An isoleucine on a helix of the phosphocarrier protein HPr, from an unclassified Lachnospiraceae bacterium, sat at the centre of the site we examined, with a nanobody gathered around it. The structures and binding outcomes here all came from a prediction model, and none was measured.

The target was: MRQFDFNITSEIGMHARPAAGVAREAERYKSKISITHDDITLNGKSIIGLVALKARFGDDLTITIDGPDEDEAEKGMRKALKENLG

The starting nanobody was: EVQLQESGGGLVQAGGSLRLSCAASGRTSSISFMGWFRQAPGKEREFVAEINWSSGRTYYADSVKGRFTISRDNAKNTVYLQMNSLKPEDTAVYYCAALSRYPGWTLYWGQGTQVTVSS

Backbone model:
């Protein structure tokens, strides 16, 4: 299991376009990927769910990754989060 | 634009079943995902289920896994939510959502349909 935090520095936050980018990356992996905001945990592969998190500029996300490819998934998710939300 | 119309809500006894439908109209060729959310009185809107439109792959909130099934009919541009083993805590307005790739990954919402589960 891998877990890390990410702070949103994009002023538009978790809008539909960034959410699609994050979820598309997450779908590349077999591992279970969960994203937590304000104690609400959602499936990181769910584009609609990510948009519905209502996460905004300055908010913290916690990413939890558990599965056979979790090392690759962590590297990919860190990059995707920075590109879409940083 | 995409327009979404939900149907199938109503009053049902605990342990019962309902099937919700959501028909999409307008510019539907770019729909990539469809799903269901719900909002109980005094609570935030929460994710229930979603389906990848092309692949049929599904995702569920933990609270509904094993009881609810999302499915689609691509020819009718319609998504369904089969709700079994309903509980009073499932009482909410259920909203259909569609995520369209054009223009620019836009999220569309339906007007909602009331589901009430009596004990």
């Amino acid at each position: 299991m891998r877990q890390f935090d990410f702070n949103i520095t994009s002023e538009i936050g978790m809008h539909a376009r960034p959410a699609a980018g994050v979820a598309r990356e997450a779908e590349r992996y077999k591992s279970k990927i969960s994203i937590t905001h304000d104690d609400i945990t959602l499936n990181g592969k769910s584009i609609i769910g990510l948009v519905a998190l209502k996460a905004r500029f300055g908010d913290d996300l916690t990413i939890t990754i558990d599965g056979p490819d979790e090392d690759e998934a962590e590297k990919g998710m860190r990059k995707a989060l920075k590109e879409n939300l940083g | 634009e995409v327009q979404l119309q939900e149907s199938g809500g109503g009053l049902v006894q605990a342990g019962g079943s309902l099937r919700l439908s959501c028909a999409a109209s307008g510019r539907t060729s770019s729909i990539s995902f469809m799903g269901w959310f719900r909002q109980a009185p005094g609570k935030e809107r929460e994710f229930v289920a979603e389906i990848n439109w092309s692949s049929g792959r599904t995702y569920y909130a933990d609270s509904v896994k094993g009881r609810f099934t999302i499915s689609r009919d691509n020819a009718k541009n319609t998504v369904y939510l089969q709700m079994n083993s309903l509980k009073p805590e499932d009482t909410a307005v259920y909203y259909c959502a569609a995520l369209s790739r054009y223009p620019g990954w836009t999220l569309y919402w339906g007007q909602g349909t009331q589901v009430t589960v009596s004990s």

Numbering ran sequentially along each chain, not by an antibody scheme, and all mutations were in the binder. That isoleucine, target Ile48, touched the binder's Phe33 in CDR1, Phe37 in the framework and Leu107 in CDR3. From CDR2, Glu50 hydrogen-bonded to target Ser46 and the backbone of Ile47 and Ile48. This was our first baseline, meaning the best design so far.

We began with leucine in place of Phe33, proline in place of Gly35, threonine in place of Leu99 and tyrosine in place of Leu107, a large predicted loss for binding. Three side chains lining target Ile47 and Ile48 had changed at once, and no reliable pose emerged.

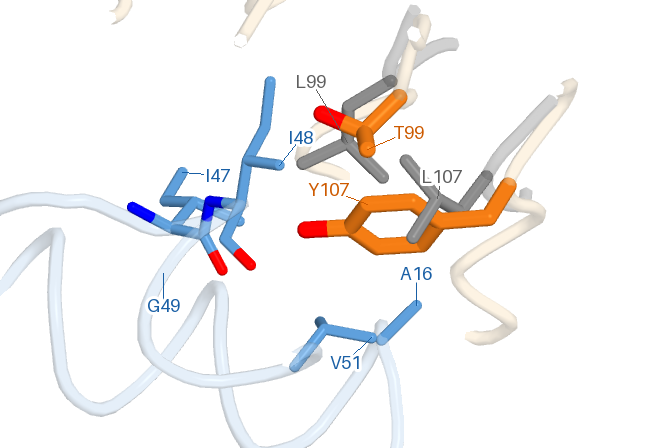
Tyr107 and Thr99 overlaid on the baseline pose by target Ala16, Ile47, Ile48 and Val51, with old side chains gray, new ones orange and target residues blue. Here and below, any dashes link polar atoms that lie close in one sampled model; some don't hold up in repeat predictions, and the text doesn't count them.

The next design, with aspartate in place of Gly35, asparagine in place of Gly104, arginine in place of Trp105 and valine in place of Leu107, was predicted to bind far less tightly. Its placement was uncertain, but new charges near target Ile48 and Ala16 may have suited that nonpolar surface poorly.

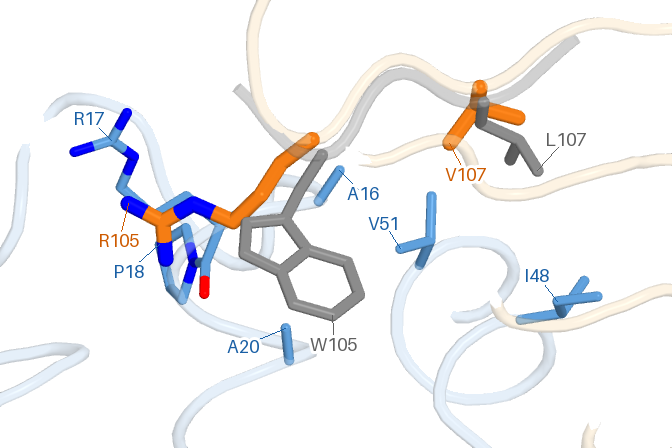
Arg105 and Val107 overlaid on the baseline pose by target Ala16, Arg17, Ile48 and Val51.

Then came leucine in place of Glu50, serine in place of Tyr59 and isoleucine in place of Gly104: computed binding worsened sharply, with no convincing complex. Leucine could not supply the glutamate's hydrogen bonds, and serine was probably too short to reach Tyr59's partner, target Glu27.

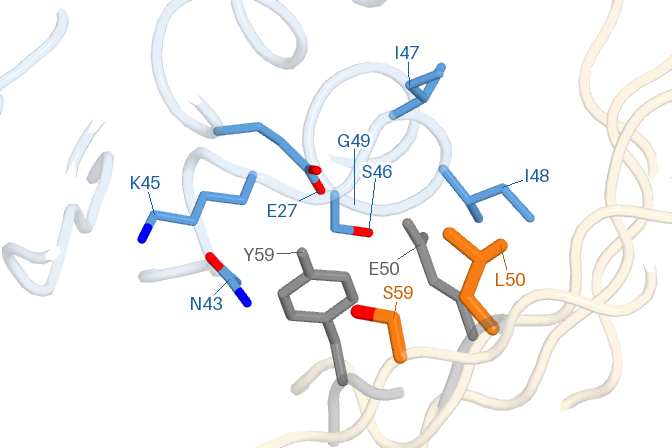
Leu50 and Ser59 with target Glu27 and Lys45 through Gly49.

With proline in place of Glu50, tryptophan in place of Tyr59 and glutamate in place of Leu107 installed, the modelled binder proved far inferior. Its pose was unresolved. Removing an acid from target Ser46 while adding one beside nonpolar Val51 plausibly mismatched both spots.

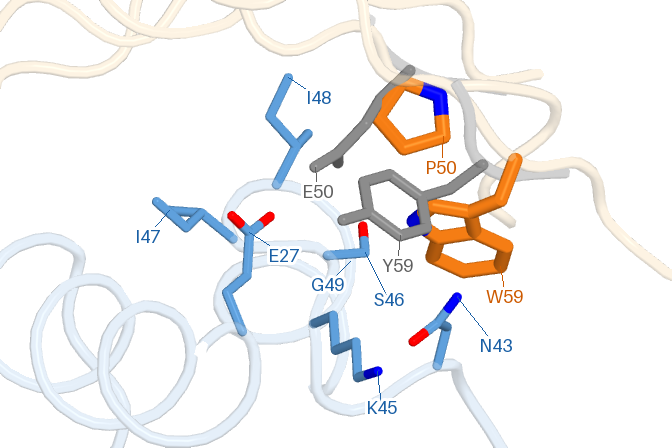
Pro50 and Trp59 overlaid on the baseline pose by target Glu27, Ser46 and Ile48.

With aspartate in place of Asn52, glutamine in place of Leu99 and tyrosine in place of Leu107, predicted binding weakened greatly. The leucines had covered target Ile47, Ile48 and Val51. Their replacements were more polar, though no dependable structure showed whether that mattered.

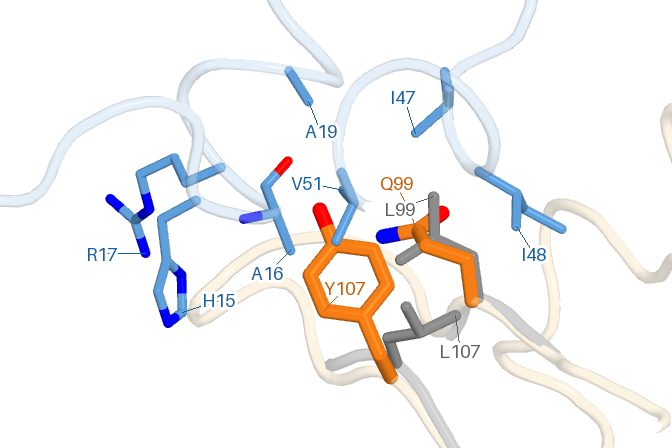
Tyr107 and Gln99 overlaid on the baseline pose by target Ala16, Ile47, Ile48 and Val51.

Given glutamate in place of both Met34 and Trp105, and tyrosine in place of Glu50, the model expected much diminished binding and settled on no pose. Both the acid facing target Ser46 and the ring against target Ala16 were gone.

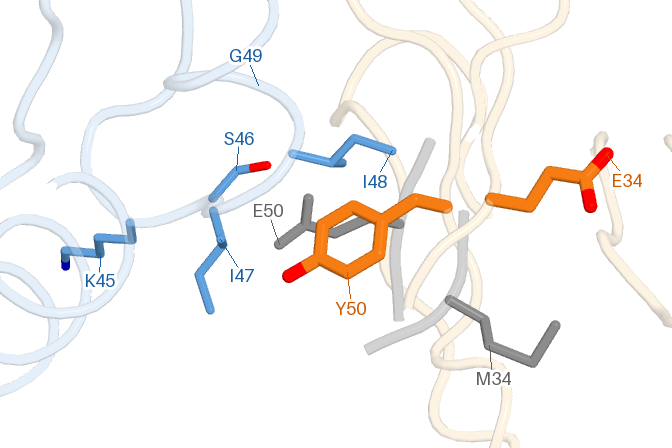
Tyr50 and Glu34 with target Lys45 through Gly49.

Phenylalanine in place of both Glu50 and Trp105, asparagine in place of Tyr59 and methionine in place of Ala97 made a heavy predicted loss. The arrangement was uncertain, but phenylalanine could not replace the glutamate's hydrogen bonds, and methionine may have crowded target Ile48.

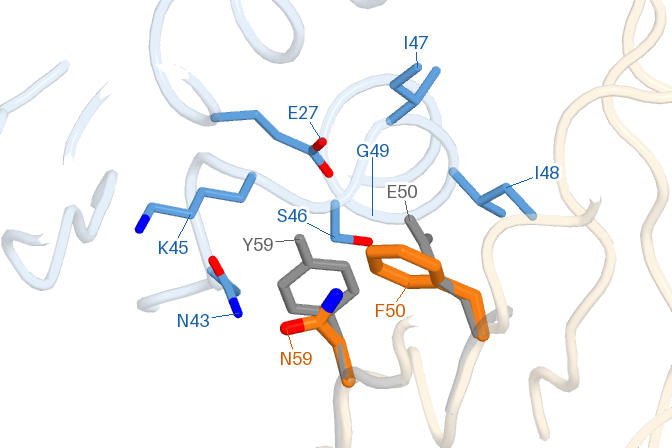
Phe50 and Asn59 overlaid on the baseline pose by target Glu27, Ser46 and Ile48.

The design with phenylalanine in place of both Gly35 and Leu99, and threonine in place of Tyr59, was computed to bind far less tightly, in no clear orientation. Perhaps two extra rings left too little room for target Ile47 and Ile48.

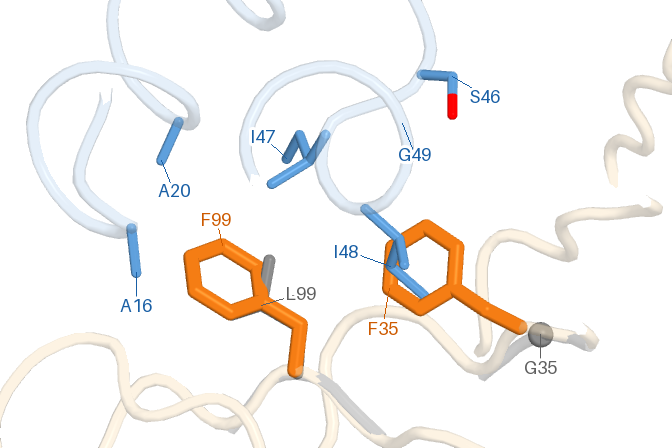
Phe99 and Phe35 overlaid on the baseline pose by target Ala16, Ile47 and Ile48.

Next was tyrosine in place of both Phe33 and Leu107: predicted binding worsened greatly, without a trustworthy pose. Both positions had flanked target Ile48. Tyr107 had now appeared in three poor designs, suggesting a bad fit, though it was never tested alone.

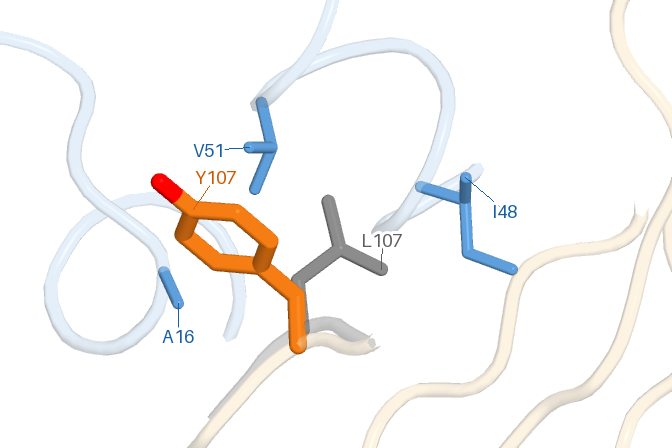
Tyr107 overlaid on the baseline pose by target Ala16, Ile48 and Val51.

With proline in place of Phe33 and leucine in place of Gly104, the modelled binder proved superior and became the baseline. The compact proline still met target Ile47 and Ile48, while Leu104 found no lasting partner. Binder Phe47 and Tyr59 picked up target Gly49 and Ser46 respectively, so the surfaces may have settled closer.

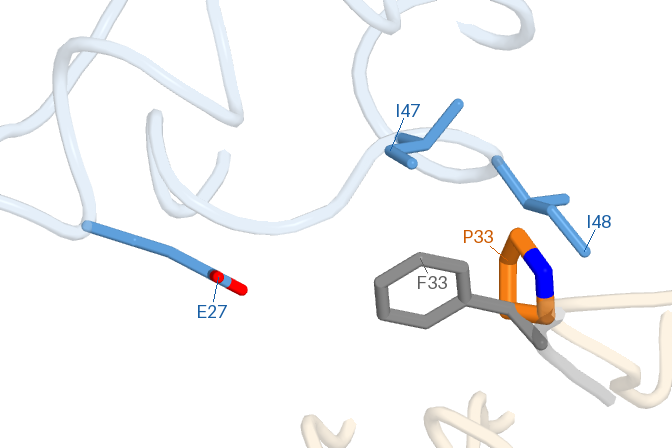
Proline in place of Phe33, with target Glu27, Ile47 and Ile48.

With serine in place of Pro33, leucine in place of both Glu50 and Tyr59, and aspartate in place of Leu99, predicted binding weakened. The binder shifted, and Asp99 took over the hydrogen bonds to target Ser46 and the Ile47 and Ile48 backbone. That apparently did not offset the losses, including Tyr59's bond to target Glu27 and Trp105's packing against target Ala16 and Arg17.

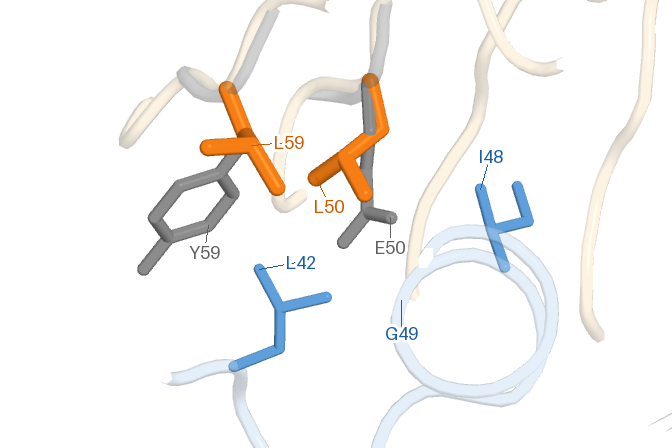
Leu50 and Leu59 by target Leu42, Ile48 and Gly49, with the old binder overlaid on the new pose.

Given tyrosine in place of Ser32, glutamate in place of Pro33, alanine in place of Leu99 and aspartate in place of Thr106, the model expected greatly improved binding. In a shifted pose, Glu33 bonded to target Ser46 and took over the Ile47 and Ile48 backbone from Glu50. Exposed amides at the start of a helix are natural partners for a carboxylate. Tyr32 bonded to the backbone of target Lys45 and, like Ala99, touched target Ile47, while Asp106 only grazed target Ala16. All four mutations entered the baseline together.

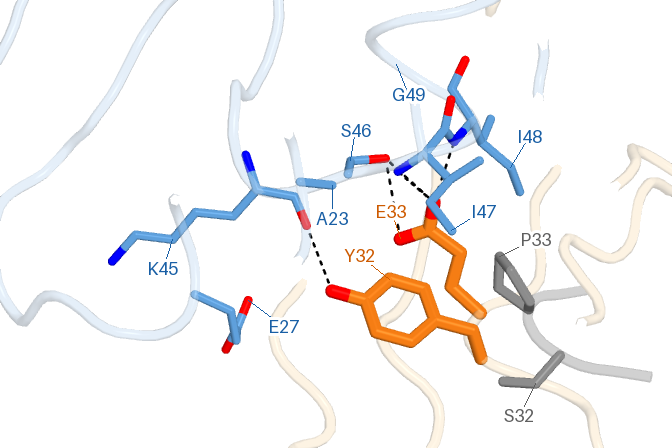
Glu33 and Tyr32 with target Lys45, Ser46, Ile47 and Ile48.

Aspartate in place of Tyr59, threonine in place of Leu104 and valine in place of Leu107 were a predicted gain, and all were carried forward. Asp59 hydrogen-bonded to target Asn43, Val107 kept target Ile48 and Val51, and Thr104 had no steady partner. Contacts with target Lys54 disappeared, but binder Ala97 now reached Ile48, perhaps because valine left room.

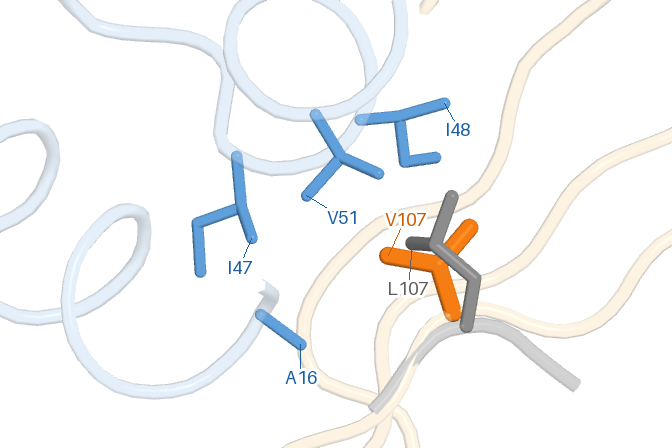
Valine in place of Leu107, with target Ala16, Ile47, Ile48 and Val51.

The design with tyrosine in place of Glu33 and serine in place of Arg57 was predicted to bind far less tightly than this baseline. It could not be placed reliably. It lacked both the backbone-binding carboxylate and CDR2's salt bridge to target Glu27, and either could have mattered.

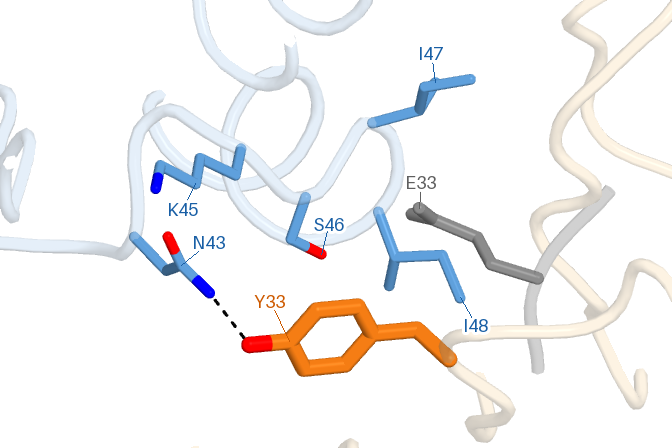
Tyrosine in place of Glu33, with target Asn43 and Lys45 through Ile48.

Then came threonine in place of Tyr32, aspartate in place of Trp105 and tyrosine in place of Asp106: computed binding worsened sharply. Trp105 had spanned target Ala16, Arg17, Ala20, Arg24 and Ile47, whereas aspartate reached only Ala16. Thr32 let go of target Arg24 and Ile47, and Tyr106 hardly made contact, so lost aromatic packing seemed the likely cause.

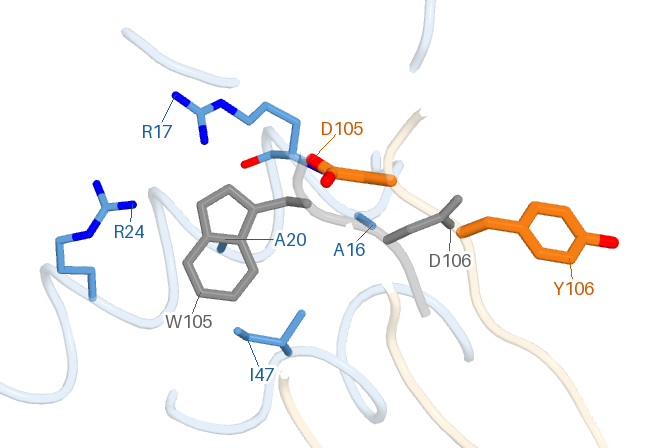
Asp105 and Tyr106 with target Ala16, Arg17, Ala20, Arg24 and Ile47.

With phenylalanine in place of Ala99 and aspartate in place of Arg101, the modelled binder proved inferior. Asp101 turned a like-charge encounter with target Arg24 into a salt bridge, and Phe99 added packing. However, Trp105 lost target Ala16 and Ile47, suggesting that the two rings competed for one surface.

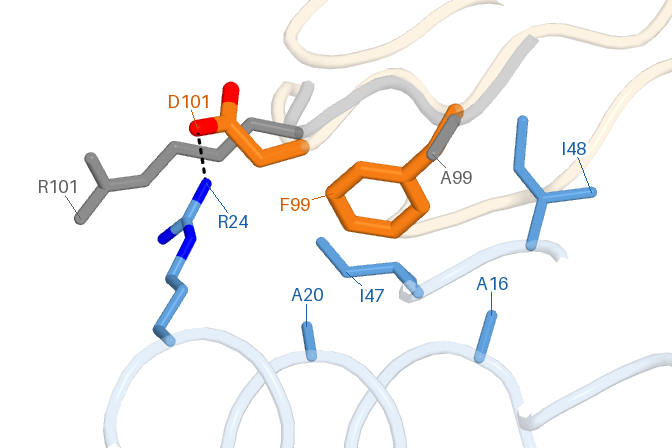
Phe99 and Asp101 with target Ala16, Ala20, Arg24, Ile47 and Ile48.

With tyrosine in place of both Glu33 and Asp59, glycine in place of Thr104 and leucine in place of Val107, predicted binding weakened greatly, leaving no credible pose. Three mutations merely restored starting residues, so suspicion fell on Tyr33, which lacked the carboxylate for the target backbone.

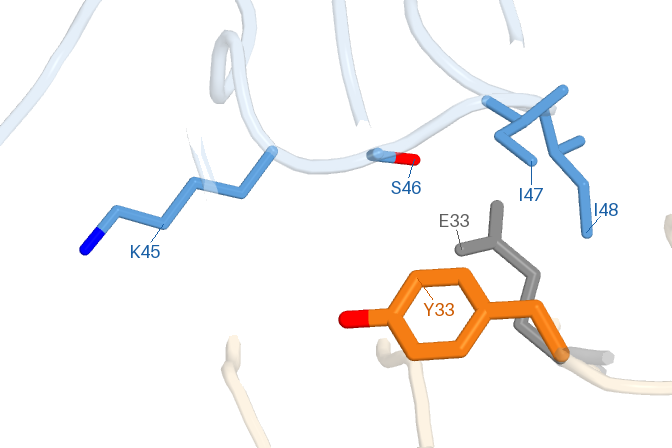
Tyr33 overlaid on the baseline pose by target Lys45 through Ile48.

Given tyrosine in place of Glu33, Asp59 and Arg101, and leucine in place of Val107, the model expected much diminished binding and again found no firm placement. Removing the positive charge near target Arg24 did not rescue a design carrying Tyr33.

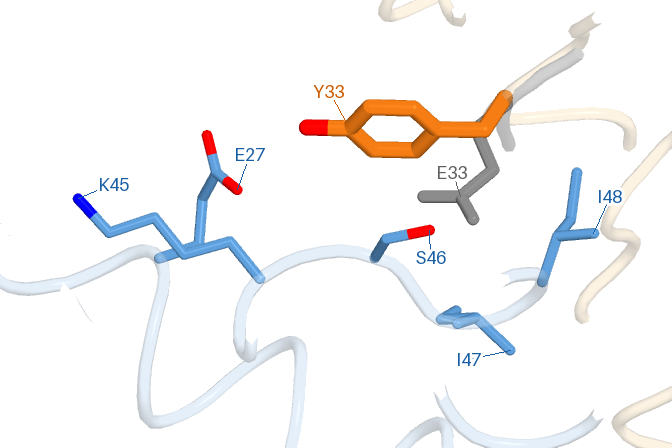
Tyr33 overlaid on the baseline pose by target Glu27 and Lys45 through Ile48.

Arginine in place of Tyr32, serine in place of Asp59 and lysine in place of Arg101 were a predicted loss. Ser59 kept the bond to target Asn43, but Arg32 and Lys101 made no stable contact, and Trp105 slipped off target Arg24. Reduced packing there probably contributed.

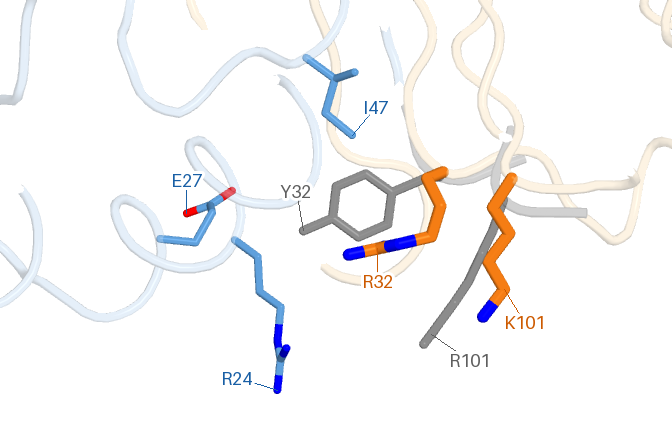
Arg32 and Lys101 with target Arg24, Glu27 and Ile47.

The best design therefore carried Tyr32, Glu33, Asp59, Ala99, Thr104, Asp106 and Val107. It had a confidently modelled interface and was predicted to bind far better than the start.

Its sequence was: EVQLQESGGGLVQAGGSLRLSCAASGRTSSIYEMGWFRQAPGKEREFVAEINWSSGRTDYADSVKGRFTISRDNAKNTVYLQMNSLKPEDTAVYYCAAASRYPTWDVYWGQGTQVTVSS

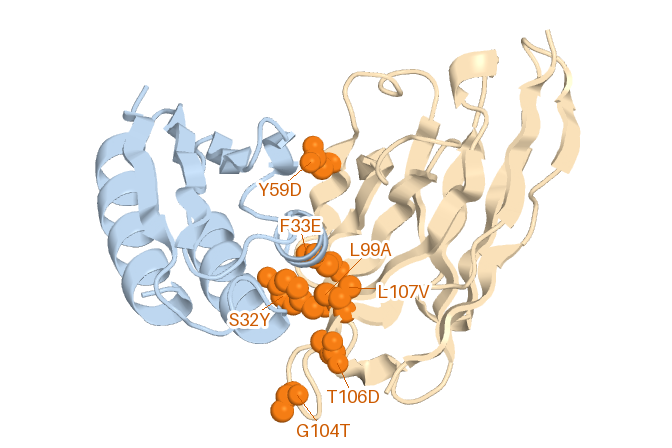
The whole final complex, with the target pale blue, the binder pale orange and side chains changed from the start as orange spheres.

So what did this target want? The predictions favored a carboxylate against the backbone of target Ile47 and Ile48, supplied in the best design by Glu33. Around Ile48 they favored small nonpolar side chains at binder positions 97, 99 and 107, backed by framework Phe37 and Trp109. Aromatics at binder positions 32 and 105 covered target Ile47 and Arg24, while Arg57 paired with target Glu27 and a short polar residue at 59 met target Asn43.

Mutations always came in groups, so each preference remained an inference. With that caution, the predictions argued against tyrosine at binder position 33 or 107, phenylalanine at 99, stripping the rings from 32 and 105, and trading Glu50 for a nonpolar or aromatic residue.